# Reshaping an antibody against a MoaD/ThiS family protein

An arginine on a loop of the target, a MoaD/ThiS family protein from Eubacteriales, lay at the heart of the site, surrounded by both chains of an antibody Fv. All structures and binding outcomes here were predicted by computer, and none was measured.

Target sequence: MALIRFLAPFNKITKVDSLQLDVKSIREMAGELVNIFGKEMDVILNKEGELSPGIVILVNRRNAHTLKGADTVLQEDSEVIIVPYIYGG

Starting antibody: VH: QVQLVQSGSELKKPGASVKVSCKASGYTFDNDIINWVRQAPGQGLEWMGWINIGIGFPTYAQGFTGRFVFSLDTSVSTAYLQISSLKAEDTAVYYCARDDDGDGEDDYFPFYMDVWGQGTTVTVSS VL: DIQMTQSPSTLSASVGDRVTITCRASQSIYSRLAWYQQKPGKAPKLLIYKASNLASGVPSRFSGSGSGTEFTLTISSLQPDDFATYYCQQDRILGDTFGQGTKLEIK

Predicted starting complex, target first:
Amino acid sequence: MALIRFLAPFNKITKVDSLQLDVKSIREMAGELVNIFGKEMDVILNKEGELSPGIVILVNRRNAHTLKGADTVLQEDSEVIIVPYIYGG
Amino acid sequence: QVQLVQSGSELKKPGASVKVSCKASGYTFDNDIINWVRQAPGQGLEWMGWINIGIGFPTYAQGFTGRFVFSLDTSVSTAYLQISSLKAEDTAVYYCARDDDGDGEDDYFPFYMDVWGQGTTVTVSS
Amino acid sequence: DIQMTQSPSTLSASVGDRVTITCRASQSIYSRLAWYQQKPGKAPKLLIYKASNLASGVPSRFSGSGSGTEFTLTISSLQPDDFATYYCQQDRILGDTFGQGTKLEIK
């Protein structure tokens, strides 16, 4: 199952720092997080079903926006980190 | 040619600080992972953590969450390791290393360091 | 916390020998394991990634196998250039990332 890690403030919504999910994409993960934790988690995708620009998701330490966004594939050994904001440069 | 070139060796006294640089060339310094790895004299490799270059997000291994700071200057394609309040036990070779970006397919797994800097020896002695 | 245990710590062998080095994880890391070779005064060199994939430019006498908690690096016919220290590495779980190393020495 993919390992999902929540940083603040998301770990305050979920009440856990991590969760394992059997999901095959960021899109599927976003759907399951809403199913488990409610609509406070529906910020990951926008209305068009694309990865929200204000959310940073690291799949195996890489920014999903530079991969396939919401269609980024997750594998059984994938690590996903949900980060509330961007930066540095 | 892809390279990571580190700054030169440093001799320091306890309590001082050091900043090791790691300059990338031959590829775009925009969304890779830079790892930092320590090797004390006669000892094995010790992973210190990583920094995501695109977002500047550092993660530190347990034991490296205090005096160790990873940072970037993307304008000169350079990652930095700063160690403050140096102790004798900080004497080591410090390596930077880039994660490979995988095989380019949907099963991307960037967990192996394919390009290494030459190492920077930091010696802390009174 | 994950623990990575590499064995043996030191291995003496002769040119032409078949050599096997083992790496054990205290928890499943699936196939998220790499092998590195290091010679004195040099940076480590990637040999194997994803447990069994040969890195570019690495001789075919090197092979890796395993998944889950137990992994092996095999050198099918040892050459003079292969005397070095070998490290396994995982990054699936926080804790020990590298094994302690195996020094491969000439007999």

Numbering runs sequentially along each chain. H: and L: mark the antibody's heavy and light chains, and unprefixed residues belong to the target.

That arginine, Arg61, began with salt bridges to H:Asp99 and L:Asp91. Nearby, CDR-H2 covered a hydrophobic patch around Leu58, while the light chain met the loop bearing Asp77. Each mutant was built on the best design so far, the incumbent, and compared with it.

## H:G56S

H:Gly56, in CDR-H2, only grazed Tyr87. According to the structural model, serine left binding about the same, so the incumbent stayed. Serine also just brushed Tyr87, and a new contact between H:Phe111 and Arg62 apparently added little.

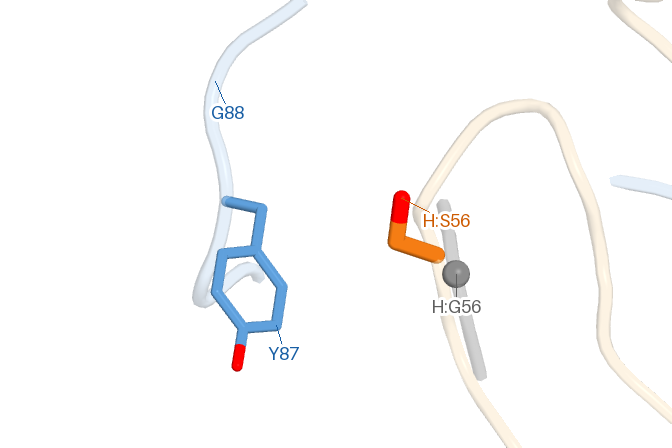
H:G56S near Tyr87 and Gly88, with the old side chain gray, the new one orange and target residues blue. Only one of the repeated predictions is pictured each time, with dashes for its possible hydrogen bonds; some don't hold up in repeat predictions, and the text doesn't count them.

## H:F57Y and H:D99L

H:Phe57 lay against Leu7, Leu58 and Val83, and H:Asp99, in CDR-H3, paired with Arg61. The mutant's predicted grip was looser than before, and it was dropped. It could not be placed reliably. A hydroxyl in a hydrophobic patch or the missing salt bridge might have been responsible.

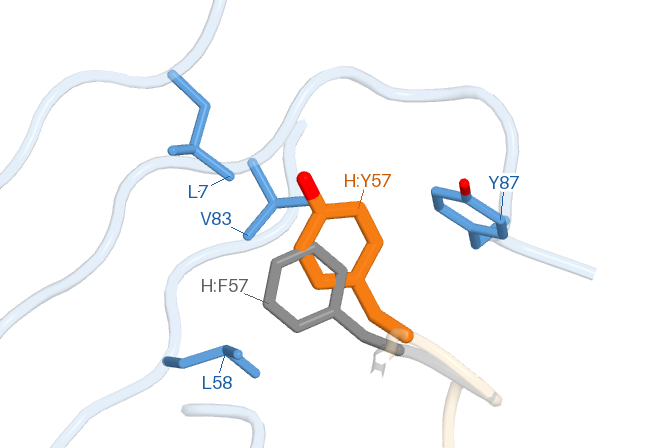
H:F57Y with Leu7, Leu58, Val83 and Tyr87.

## H:N52D, H:D99G, H:D106V and L:Y30M

H:Asn52 hydrogen-bonded to Arg61's backbone, and H:Asp99 bridged to its side chain. H:Asp106 had no lasting contact, while L:Tyr30 rested on Glu76 and Asp77. Computed binding decreased, and the incumbent remained. The binding mode was uncertain, though altering partners of both Arg61's backbone and its side chain may have been costly.

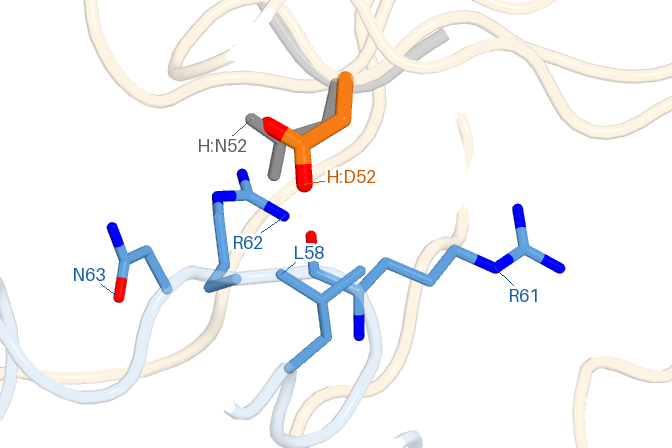
H:N52D, overlaid on the earlier design's pose, with Leu58, Arg61, Arg62 and Asn63.

## H:F57M, H:D99L, H:G104P and H:F109Y

H:Phe57 covered the hydrophobic patch, and H:Asp99 held Arg61. Further along CDR-H3, H:Gly104 had no steady partner and H:Phe109 skimmed Asn60. The predicted outcome was an improvement, and all four changes were carried forward.

H:Tyr109 now nestled against Val59, Arg62, Leu67 and Thr72, a surface suited to a broad ring with a polar tip. H:Met57 kept only Val83, H:Leu99 grazed Arg62, and H:Pro104 stayed clear, perhaps stiffening the loop. New backbone hydrogen bonds joined H:Asp107 to Gln75 and H:Pro110 to Arg62, and L:Arg32 gained a salt bridge to Asp77. These gains seemingly outweighed losses that included the H:Asn35 and H:Asn52 bonds to Arg61. No single change could be credited, but the H:Asp99 salt bridge was dispensable here.

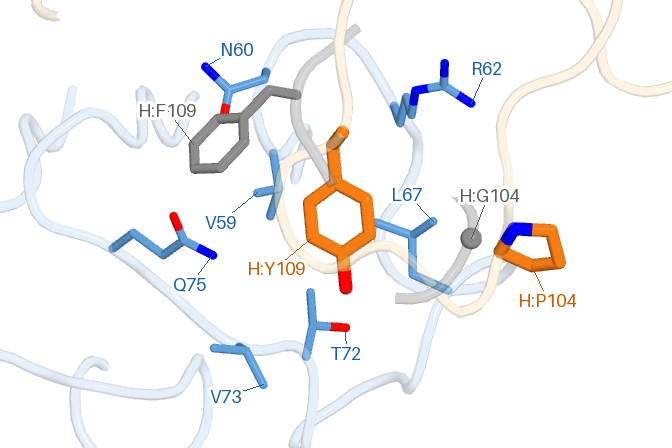
H:F109Y and H:G104P with Val59, Asn60, Arg62, Leu67, Thr72, Val73 and Gln75.

## H:Y108R and H:P110A

H:Tyr108 lightly touched Gln75 and Asp77, and H:Pro110's backbone bonded to Arg62. The model indicated much weaker binding, so the pair was discarded. No dependable pose emerged. Alanine can make the same backbone bond, so losing proline's rigidity was one possible explanation.

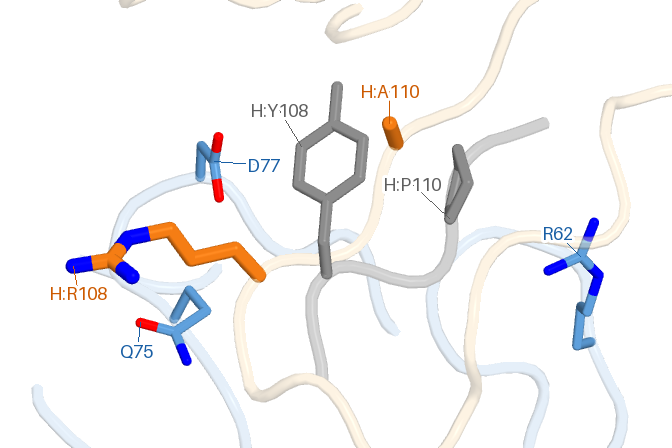
H:P110A and H:Y108R with Arg62, Gln75 and Asp77.

## H:Y109D and L:D91Y

H:Tyr109 occupied the surface around Val59 and Leu67, while L:Asp91, in CDR-L3, now only brushed Asn60 and Arg61. The expected grip was far looser, and the incumbent stood. With the pose unresolved, plausible causes were a charge against hydrophobic residues or a bulky ring crowding Arg61.

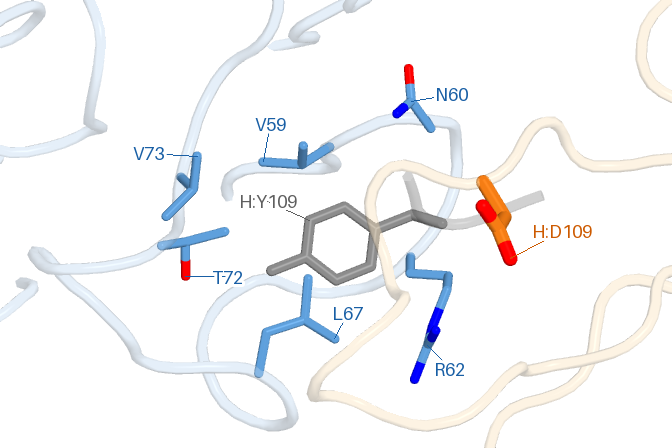
H:Y109D with Val59, Asn60, Arg62, Leu67, Thr72 and Val73.

## H:Y109H, L:R32N, L:R92K and L:L94A

Besides H:Tyr109, these changes replaced L:Arg32, which held Asn60 and Asp77; L:Arg92, which leaned on Asp77; and L:Leu94, which touched Arg61 and bonded to Glu79 through its backbone. Predicted binding fell sharply, and none was kept. The complex was too uncertain to inspect, but histidine offers less hydrophobic surface than tyrosine, and asparagine cannot form a salt bridge.

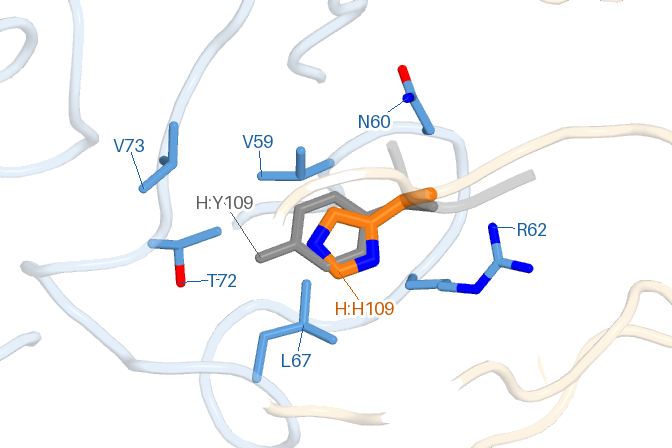
H:Y109H with Val59, Asn60, Arg62, Leu67, Thr72 and Val73.

## H:Y108T and L:R92Q

H:Tyr108 skirted Gln75 and Asp77, and L:Arg92 lay against Asp77. The computed outcome was a steep decline, leaving the incumbent in place. No trustworthy pose was found. Removing positive charge beside an acidic loop may have hurt, or H:Tyr108 may have supported CDR-H3's shape.

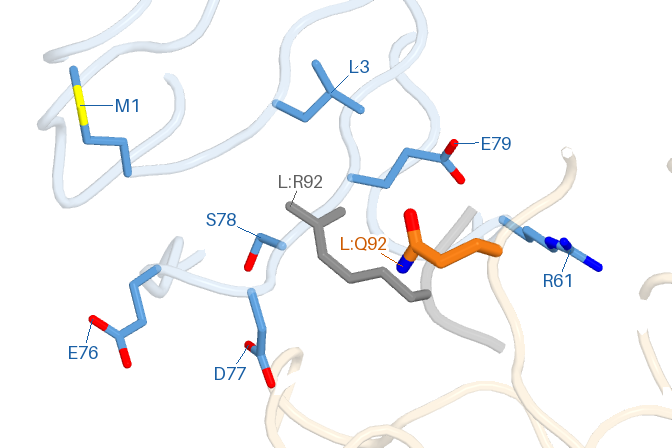
L:R92Q with Met1, Leu3, Arg61, Glu76, Asp77, Ser78 and Glu79.

## H:F111S

H:Phe111, in CDR-H3, pressed against Arg61. According to the model, serine greatly increased binding, and this mutant became the incumbent.

Serine itself only brushed Asn60, Arg61 and Arg62. However, H:Asn35 and H:Asn52 regained their hydrogen bonds to Arg61, and H:Leu99 settled against it, although L:Ile93 lost contacts with Leu3 and Arg61. The ring had probably kept the arginine from seating well. A residue can touch the target and still be in the way.

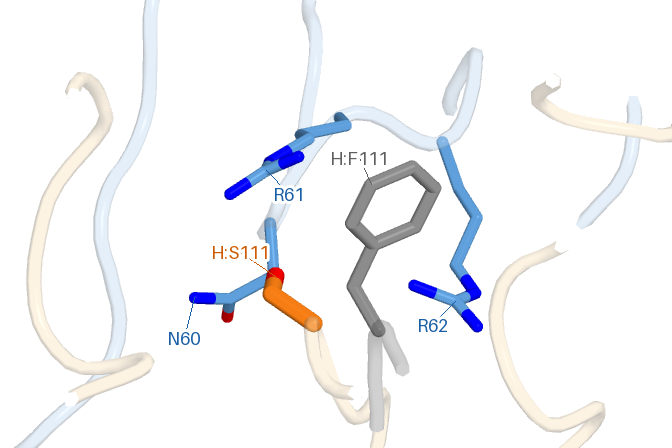
H:F111S with Asn60, Arg61 and Arg62.

## H:D101E, H:P110L, L:Y30F and L:I93P

H:Asp101 grazed Arg62, and H:Pro110 bonded to it. L:Tyr30 rested on Glu76 and Asp77, and L:Ile93 on Glu79. The predicted hold was much weaker, and the mutant was set aside. Its placement was unreliable, but removing one proline and adding another could have distorted both CDR3 loops.

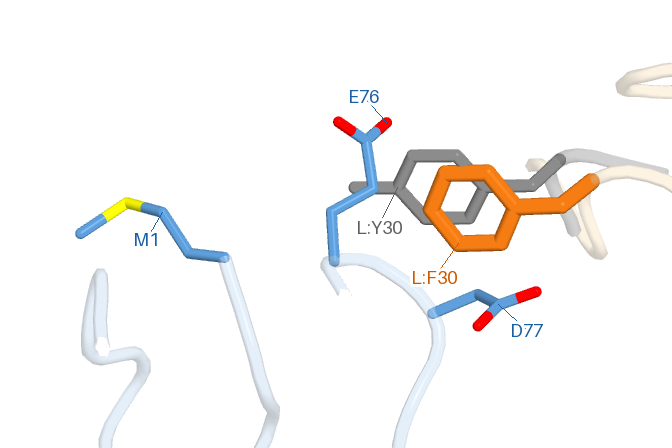
L:Y30F with Met1, Glu76 and Asp77.

## H:L99A, H:S111L, L:Y30R and L:D91S

H:Leu99 lay along Arg61 and Arg62, with H:Ser111 just reaching them. L:Tyr30 met Glu76 and Asp77, and L:Asp91 skimmed Asn60. Computed binding showed a large decrease, so the incumbent was retained.

H:Ala99 lost steady contact, H:Leu111 pressed on Asn60 and Arg61, and L:Ser91 grazed Arg61. CDR-L3 exchanged contacts, losing its backbone bond to Glu79. L:Arg30 gained a salt bridge to Glu76, which apparently could not offset these disturbances around Arg61.

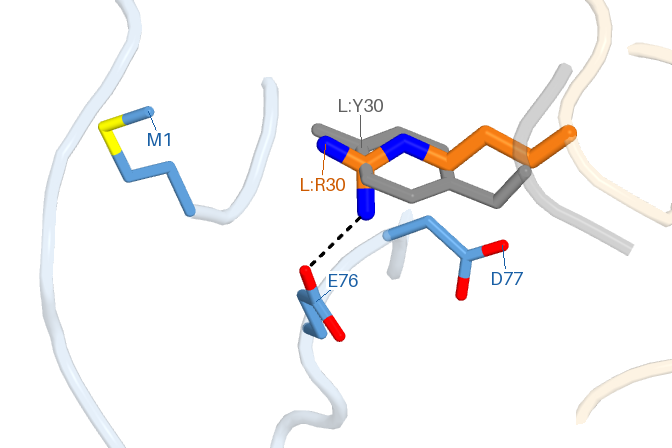
L:Y30R with Met1, Glu76 and Asp77.

## H:M57F, H:Y109T, L:N53S and L:I93M

H:Met57 touched Val83, H:Tyr109 covered Val59 and its neighbors, and L:Ile93 met Glu79. L:Asn53, in CDR-L2, had no steady partner. The predicted result was a marked decline, and the changes were abandoned. No clear pose explained it, although threonine seemed too short to span tyrosine's contacts.

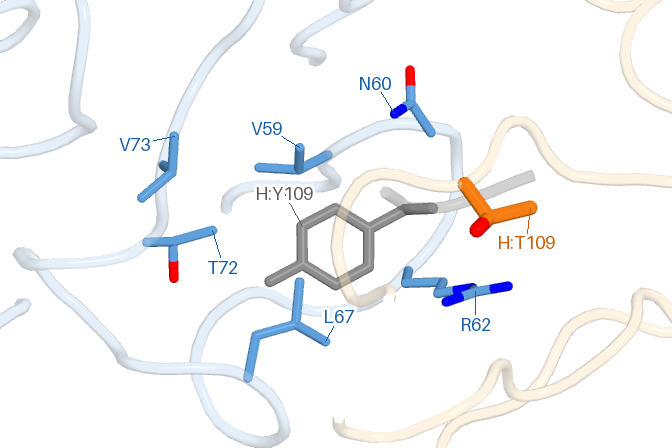
H:Y109T with Val59, Asn60, Arg62, Leu67, Thr72 and Val73.

## H:S111V

H:Ser111 made only glancing contact with Asn60, Arg61 and Arg62. In the model, valine greatly decreased binding, so serine stayed. Like leucine, valine pressed against Asn60 and Arg61. This isolated change suggested that even modest hydrophobic bulk was unwelcome at this tight, polar spot.

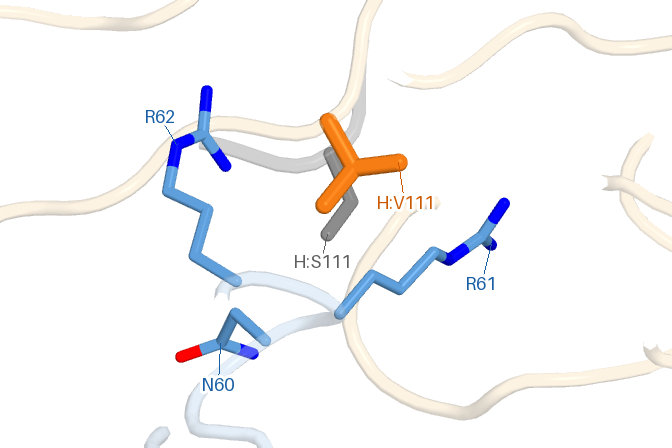
H:S111V with Asn60, Arg61 and Arg62.

## L:L94H

L:Leu94 contacted Arg61 and Ile81, and its backbone bonded to Glu79. The mutant's expected grip was about as tight as before, and the incumbent remained. Histidine kept the backbone bond, added a side-chain bond to Glu79 and leaned on Arg5, seemingly an even trade for leucine's packing.

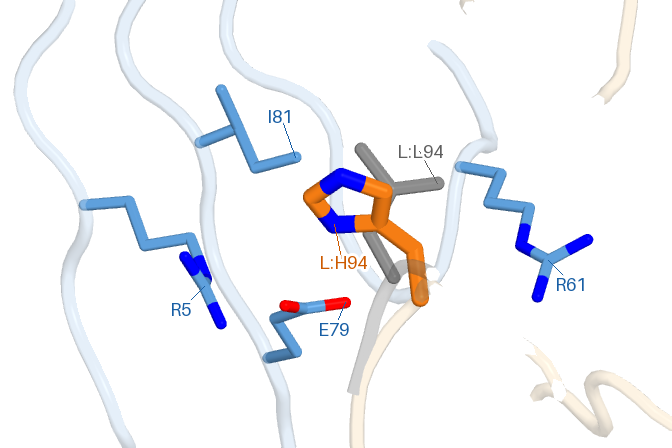
L:L94H with Arg5, Arg61, Glu79 and Ile81.

## H:G56R and L:L94T

H:Gly56 had no steady contact by now, and L:Leu94 still touched Arg61, Ile81 and Glu79. Predicted binding increased, and both changes were adopted.

L:Thr94 bonded to Glu79 through both backbone and side chain. H:Met57 reached Leu58, and L:Arg92 bonded to Met1's backbone. H:Arg56 found no partner, so contacts did not explain any contribution it made. Threonine's compactness may have helped, since histidine had bonded similarly without benefit, but the two changes were not separated.

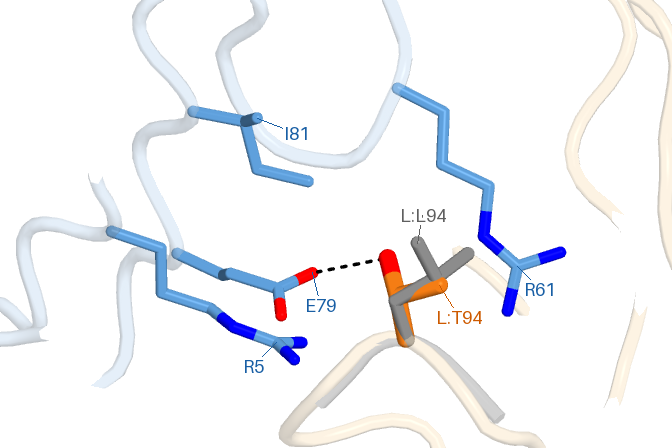
L:L94T with Arg5, Arg61, Glu79 and Ile81.

## What this target wants from a binder

The best design overall carried H:G56R, H:F57M, H:D99L, H:G104P, H:F109Y, H:F111S and L:L94T. Its interface was confidently modelled, and its predicted binding far exceeded the starting antibody's.

Final antibody: VH: QVQLVQSGSELKKPGASVKVSCKASGYTFDNDIINWVRQAPGQGLEWMGWINIGIRMPTYAQGFTGRFVFSLDTSVSTAYLQISSLKAEDTAVYYCARLDDGDPEDDYYPSYMDVWGQGTTVTVSS VL: DIQMTQSPSTLSASVGDRVTITCRASQSIYSRLAWYQQKPGKAPKLLIYKASNLASGVPSRFSGSGSGTEFTLTISSLQPDDFATYYCQQDRITGDTFGQGTKLEIK

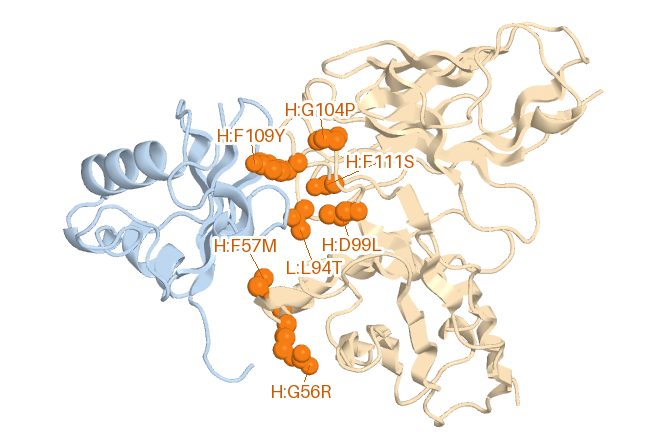
The final complex, with the target pale blue, the antibody pale orange and side chains that differ from the start as orange spheres.

Above all, the predictions favored room for Arg61, with a small, polar serine at H:111. Around that arginine, H:Asn35 and H:Asn52 supplied hydrogen bonds, L:Asp96 a salt bridge, and H:Ile33, H:Trp50 and H:Leu99 nonpolar walls. The backbones of H:Asp100 and H:Pro110 held Arg62.

Further out, the favored design placed a large aromatic residue at H:109 against Val59 and Leu67, hydrophobic H:Met57 on Leu58, and H:Asp107 opposite Lys68. Arginines at L:32 and L:92 met Asp77, with L:Tyr30 alongside and a small hydrogen-bond donor at L:94 for Glu79.

The clearest thing to avoid, by these predictions, was hydrophobic bulk at H:111. Replacing H:Tyr108, H:Tyr109, H:Pro110 or the arginines facing Asp77 also looked risky, although those changes were only tested in combinations.